# Fitting a helical minibinder to an MPN domain-containing protein

The site posed a problem in mixed chemistry. Exposed leucine, isoleucine and valine side chains lay among charged ones, many of them arginines, so a binder had to cover nonpolar surface without stranding the charges around it. The target was an MPN domain-containing protein from Parcubacteria group bacterium 21-54-25, possibly represented here by a single domain.

Target sequence: MSEKREVFRRVETDGPCTAIRELTPDEVIGEAKRIIKARFRRGRRIAQPRDAEDYLILTLGDREQEVFSCLYLDQRHRVISCDLMAFGTLAEARVYPREIVKRAILYNASSIIFAHNHPSGVAEPSKDDEALTRRLSDALRLIDVRVLDHFVVGGGETVTFAERGLL

Starting binder sequence: QTYVELIIALLEEAIGSDLSYAQFRRFALFILFDYFDDDDEEENEEAFDEFLDFLLDHEEYFEELFNELYYQ

Here is the predicted structure of the unmutated complex.
Amino acid sequence: MSEKREVFRRVETDGPCTAIRELTPDEVIGEAKRIIKARFRRGRRIAQPRDAEDYLILTLGDREQEVFSCLYLDQRHRVISCDLMAFGTLAEARVYPREIVKRAILYNASSIIFAHNHPSGVAEPSKDDEALTRRLSDALRLIDVRVLDHFVVGGGETVTFAERGLL
Amino acid sequence: QTYVELIIALLEEAIGSDLSYAQFRRFALFILFDYFDDDDEEENEEAFDEFLDFLLDHEEYFEELFNELYYQ
Repeated sequence: MSEKREVFRRVETDGPCTAIRELTPDEVIGEAKRIIKARFRRGRRIAQPRDAEDYLILTLGDREQEVFSCLYLDQRHRVISCDLMAFGTLAEARVYPREIVKRAILYNASSIIFAHNHPSGVAEPSKDDEALTRRLSDALRLIDVRVLDHFVVGGGETVTFAERGLL
Repeated sequence: QTYVELIIALLEEAIGSDLSYAQFRRFALFILFDYFDDDDEEENEEAFDEFLDFLLDHEEYFEELFNELYYQ
């Protein structure tokens, strides 16, 4: 059943959401996630990788295992899809270039942003992260899909490959 | 070699179309996913990984071949 928690109603342009009833902390967090995902919906323009930061922190930041995700963008830099591609440590998780490339073709993506989290809370890129990013970039170059950045999410913080000169 | 023959066959199918090389490349890779589509996902990824290395090693050759055959 999908009719569930009408936790908030959006007041028109000038107001915050109005709570229907008293909310638990989990309900507040769930509604915040829903709002962020809605703002990051298909068609949202990403003028720079930082525009995705809040969404990625919220989606990946508190996960107990590593999750690798791909944010596919069209030629106008608008979000096509944000896909979770692999679960588990990147050293042991199987991030599959074939599937990532296949989806880039099917979506007709022009560019892509990678993201993954470190459950440790340390948002530092590893050597394995660098090798994986290089391999995926090589694969995507064959179909003219540009890797714009790779976010590492840890403990509510992010570090990107571009900021570290790793792209 | 099988990969060369496969790419040439796809190129011959594209002759007479209005495809650019970039569009051909995307189309060819899309068709090749069926070629590498086995029930074993790990084998699919290994085969694709090998094919990817082959394409990266021969990028200039295939672009030159496309230009030679398509724009003659």

The 72-residue binder met the target through its second and third helices. Each round applied mutations to the best binder so far, the parent sequence, and was judged against it. All structures and all gains or losses in binding were computed, and none was checked by experiment.

## Round 1: L29N + L56M

Binder L29, in helix 2, grazed the target's I105 and I143, while L56, in helix 3, rested against the target's D138 and L142. The pair was predicted to be deleterious, and the variant could not be placed reliably. A polar amide beside two isoleucines may have been costly, as may a more flexible side chain at 56.

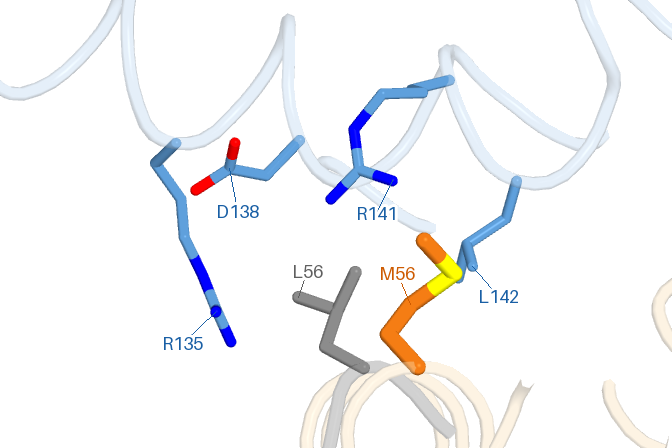
L56M, with the variant overlaid on the earlier pose near target R135, D138, R141 and L142; the old side chain is gray, the new one orange and the target's residues blue. Only one of the repeated predictions is pictured each time, with dashes for its possible hydrogen bonds; the text goes by what most predictions agree on, which may be fewer bonds.

## Round 2: D37M + E59D

Binder loop residue D37 only brushed the target's R98, whereas E59, in helix 3, formed a salt bridge with target R141 and leaned on L142. Predicted affinity decreased, and no dependable pose emerged. Perhaps the shorter aspartate could not reach R141, although removing an acid near R98 may also have mattered.

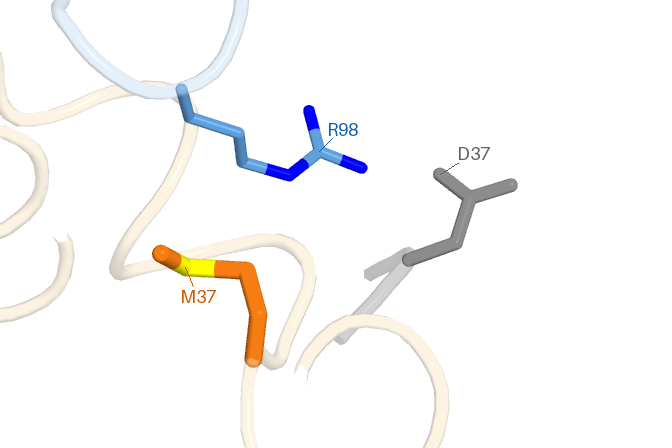
D37M near target R98, with the variant overlaid on the earlier pose.

## Round 3: R26D + L52M

From helix 2, binder R26 hydrogen-bonded to the target backbone at A104, A109 and I143 and lay against I143. Binder L52, in helix 3, contacted target R135, A139 and L142. The modelled interface deteriorated, leaving the binding mode uncertain. Aspartate has neither arginine's reach nor its hydrogen-bond donors, making it the likelier, though unproven, cause.

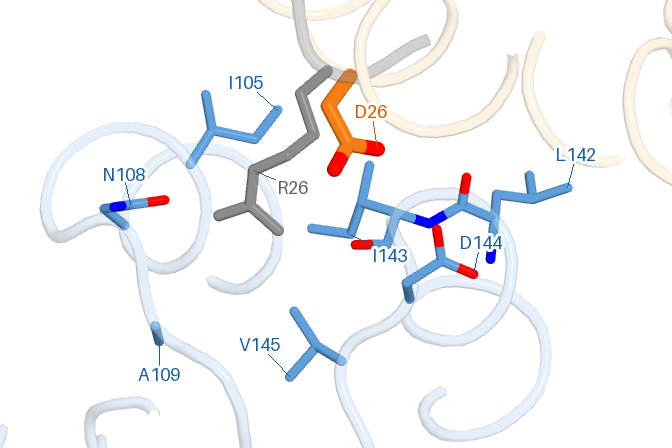
R26D, overlaid on the earlier pose, among target residues including I105, N108, A109 and I143.

## Round 4: R25Q + D53E

Binder R25, in helix 2, lay against target L142, hydrogen-bonded to its backbone and formed a salt bridge with D144. In helix 3, binder D53 paired with target R135. These mutations were predicted to be deleterious and gave no trustworthy complex. Glutamine gave up a charge while remaining polar, and the longer acid may have met R135 less well.

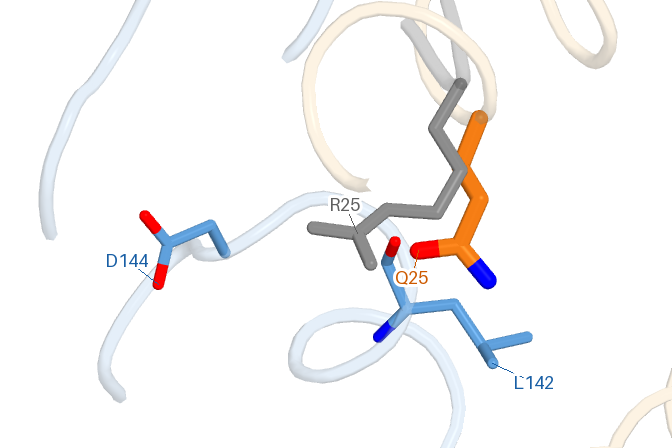
R25Q beside target L142 and D144.

## Round 5: E41L + F48I

In helix 3, binder E41 formed a salt bridge with target R98 but also sat near the like charge of E99. Binder F48 covered the target's P97, R98 and V101. Predicted affinity decreased, with no well-defined pose. A β-branched isoleucine probably could not replace the broad aromatic ring, though the lost salt bridge could also have contributed.

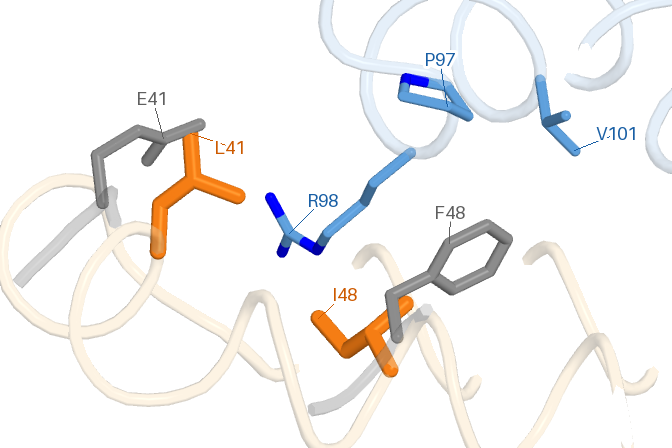
E41L + F48I, overlaid on the earlier pose, with target P97, R98 and V101.

## Round 6: E41P + E42D

Binder E41 lay between the opposing charges of target R98 and E99, and its neighbour E42 formed a salt bridge with target R94. The modelled interface improved, and this variant became the parent sequence.

P41 now rested against the target's Y96, while D42 kept the R94 bridge and added a hydrogen bond to Y96. Binder F36 gained a backbone hydrogen bond with target R98, and binder E45 reached target P97. Proline may have steadied the start of helix 3 while removing repulsion from E99, but the two mutations were not tested separately.

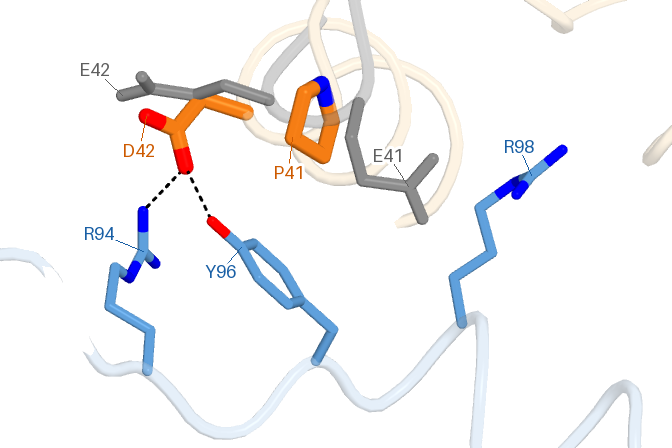
E41P + E42D with target R94, Y96 and R98.

## Round 7: R26F + L56Y

Binder R26 hydrogen-bonded to the target backbone at A109 and I143, and L56 still contacted target D138 and L142. Predicted affinity decreased sharply, and the model settled on no reliable arrangement. Like aspartate before it, phenylalanine could not donate arginine's side-chain hydrogen bonds, a plausible common cause. Tyrosine may also have fitted poorly in leucine's place.

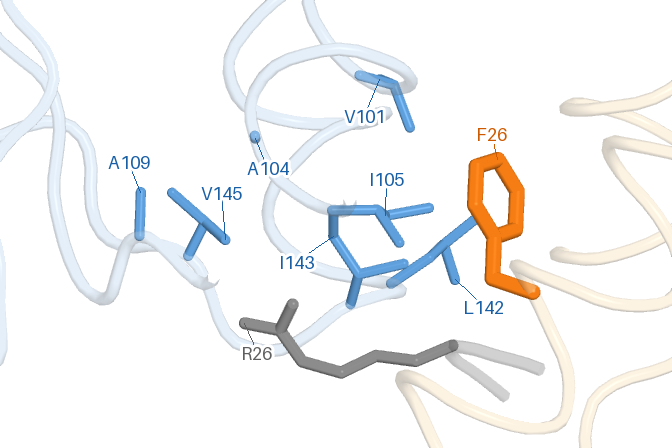
R26F among target residues including A104, I105, A109 and I143.

## Round 8: L29N + E45M

Binder L29 made glancing contact with target I105, L142 and I143. Binder E45, in helix 3, lay along target Y96, P97 and R98 and hydrogen-bonded to the R98 backbone. The combination was predicted to be strongly deleterious, and its placement was unresolved. Methionine removed a carboxylate able to accept that hydrogen bond, while asparagine again put a polar group by nonpolar surface; either could have been responsible.

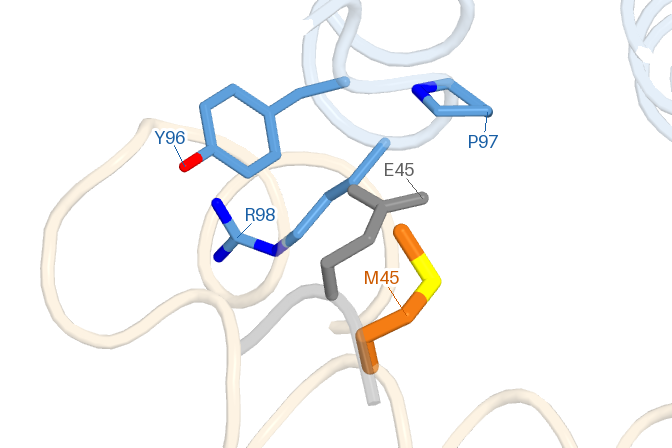
E45M, overlaid on the earlier pose, beside target Y96, P97 and R98.

## Round 9: I7V + L52V

Binder I7, in helix 1, had no persistent contact with the target, whereas L52 sat against target R135, A139 and L142. The modelled interface deteriorated and lacked a credible pose. With both methionine and valine faring poorly at 52, leucine's particular shape may have mattered, although shortening I7 could have affected the binder's own fold.

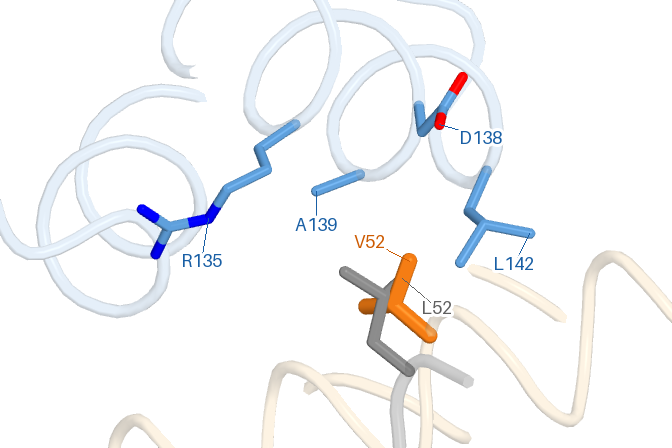
L52V with target R135, D138, A139 and L142.

## Round 10: L29F + F30M

In helix 2, binder L29 still only skimmed target I105, L142 and I143, while F30 contacted target I105 and L106. Predicted affinity increased substantially, and both mutations were carried forward.

F29 made firm contact with the residues that leucine had skimmed, and M30 retained I105 but not L106. The larger ring probably filled an underused hydrophobic space, consistent with the poor showing of both asparagine variants. Methionine may have helped accommodate it, so the gain belonged to the pair.

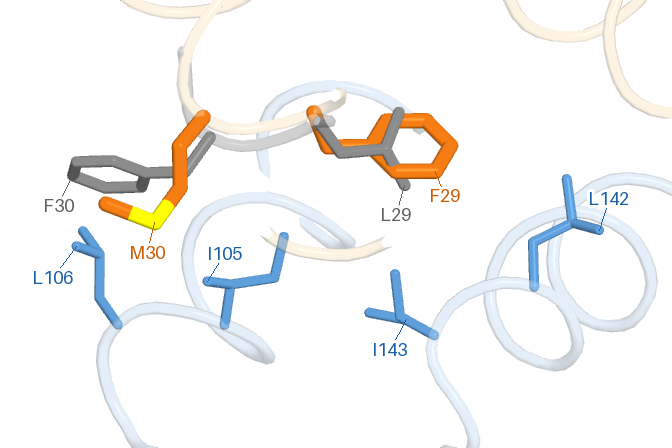
L29F + F30M against target I105, L106, L142 and I143.

## Round 11: F33L + Q72N

Binder F33, in helix 2, contacted target R98, V101 and K102 and shared a backbone hydrogen bond with R98. The terminal Q72 made no lasting target contact. The modelled interface deteriorated markedly.

L33 kept R98 and K102 but lost V101, and N72 remained uninvolved. Binder F29 picked up target V101 and binder D37 bridged to target R98, but R26 lost its packing against target I143 and F36 its hydrogen bond with R98. The smaller side chain at 33 probably unsettled the surrounding fit.

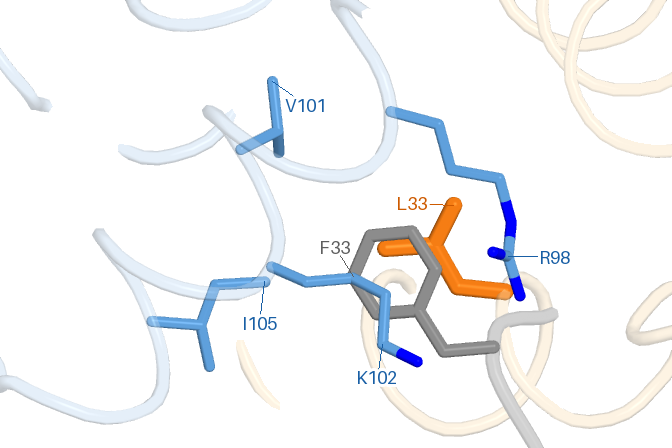
F33L with target R98, V101, K102 and I105.

## Round 12: A22Y + N44D

Binder A22, in helix 2, was marginally in touch with target D144, and N44, in helix 3, lay against target R98. The mutations were predicted to be strongly deleterious.

The binder shifted, with Y22 against D144 and D44 scarcely reaching R98. Binder D34 and D37 gained salt bridges with target K102 and R98, respectively. However, binder R26 lost packing with target I143, F29 with I105, and F33 its hydrogen bond with R98. The bulky tyrosine may have displaced helix 2, and the new ion pairs did not compensate.

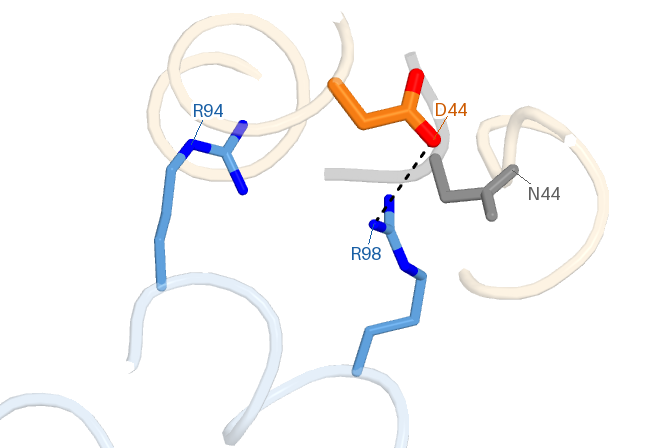
N44D near target R94 and R98, with the old binder overlaid on the new pose.

## Round 13: N44R + E59K

Binder N44 rested against target R98, and E59 paired with target R141 while touching L142. Predicted affinity decreased steeply.

The pose moved, with R44 close to the like charge of R98 and K59 retaining only a faint contact with R141. Binder R26, F29 and F33 lost packing against target I143, I105 and R98, respectively. Both mutations placed positive charges beside target arginines, so repulsion was a likely explanation.

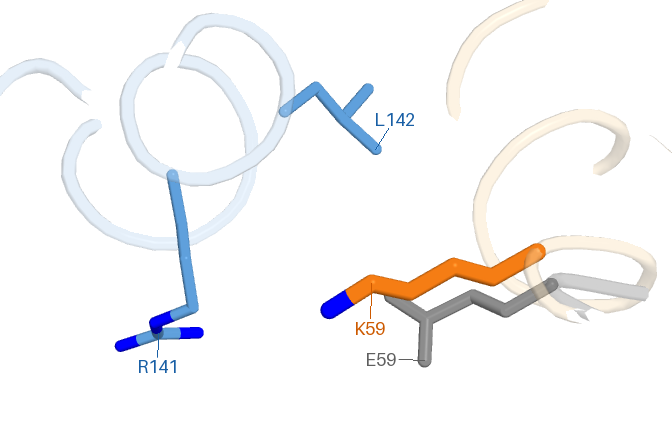
E59K beside target R141 and L142.

## Round 14: D38V + N44K

Binder loop residue D38 had no consistent target contact, while N44 again lay against target R98. The modelled interface deteriorated severely, and no convincing pose remained. Lysine may have repelled R98, but the aspartate variant had also fared badly, suggesting that a neutral side chain suited 44. Each of those variants carried another mutation, which left this tentative.

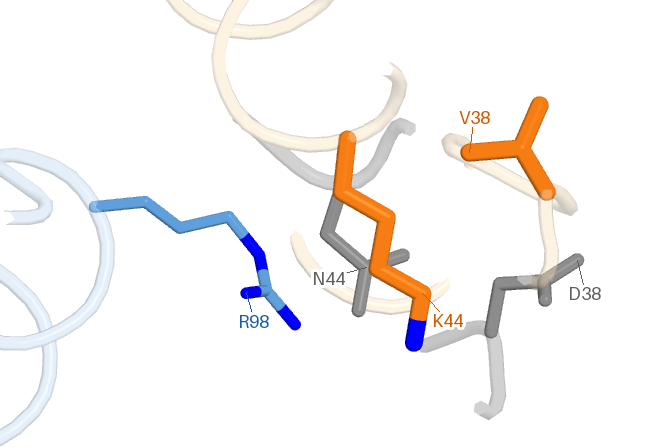
D38V + N44K near target R98.

## Round 15: P41A + F48L

Binder P41 contacted target Y96, and F48 spanned target P97, R98 and V101. This pair was predicted to be highly deleterious, with the docking left in doubt. Leucine, like isoleucine, probably covered too little of the patch under F48, and alanine gave up proline's backbone restraint.

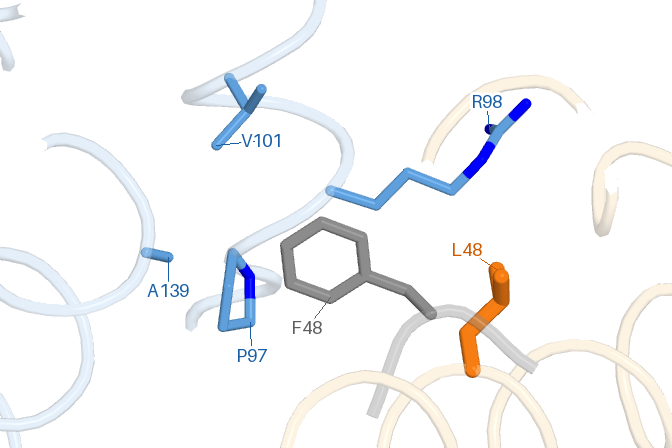
F48L with target P97, R98, V101 and A139.

## Round 16: R25L + I31S

Binder R25 still held its salt bridge with target D144, along with its packing and backbone hydrogen bond at L142. Binder I31, also in helix 2, had no regular target contact. The mutations were predicted to be beneficial and were kept.

L25 retained only the packing against L142, and S31 stayed off the interface. Binder A22 gained contact with target I143, F36 with R98, and P41 a backbone hydrogen bond with R98. Meanwhile, binder F29 lost target I105 and L142, and F33 its hydrogen bond with R98. Leucine may have suited L142 better than either polar side chain, but these mixed changes did not clearly explain the gain or exclude a role for S31.

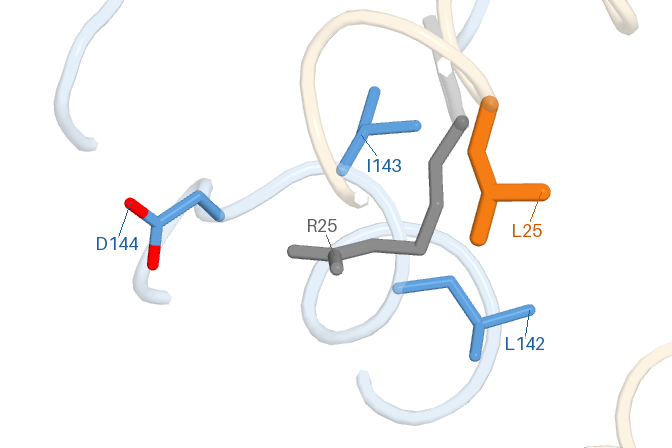
R25L with target L142, I143 and D144.

## The resulting design

The round 16 variant was the best overall, carrying R25L + L29F + F30M + I31S + E41P + E42D. Its interface was modelled with confidence, and its predicted binding was far better than that of the starting design.

Final binder sequence: QTYVELIIALLEEAIGSDLSYAQFLRFAFMSLFDYFDDDDPDENEEAFDEFLDFLLDHEEYFEELFNELYYQ

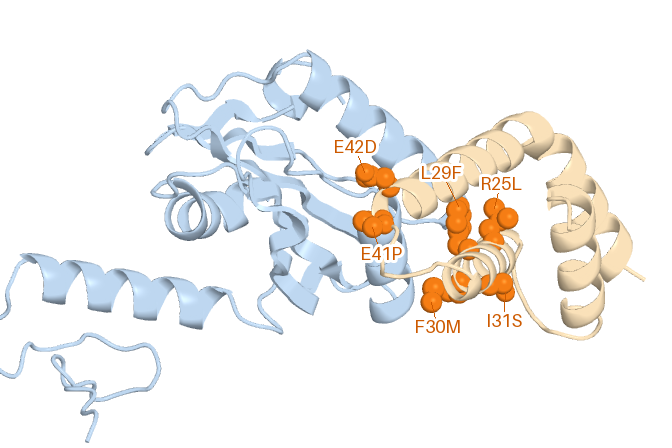
The final complex, with the target pale blue, the binder pale orange and side chains differing from the start shown as orange spheres.

## What the predictions favored at this site

Because mutations came in pairs, preferences at single positions remained inferences. On helix 2, the predictions favored nonpolar side chains: a small A22 and an aromatic F29 against target I143, L25 against L142, M30 across K102, I105 and L106, and F33 against K102. Among them, binder R26 supplied hydrogen bonds to target N108 and the backbone of A109 and I143.

On helix 3, they favored P41 at target Y96, a neutral N44 at R98, an aromatic F48 over P97, R98 and V101, and leucines at 52, 55 and 56 along A139 and L142. Acids answered the target's arginines, with binder D42 facing R94, E45 facing R98, D49 and D53 facing R135, and E59 facing R141.

The models argued against replacing binder R26, shrinking F33 or F48, making position 29 polar, enlarging A22, charging position 44, or shortening or reversing the acid at 59. They did not require every salt bridge, since those from binder positions 25 and 41 were given up in variants with higher predicted affinity.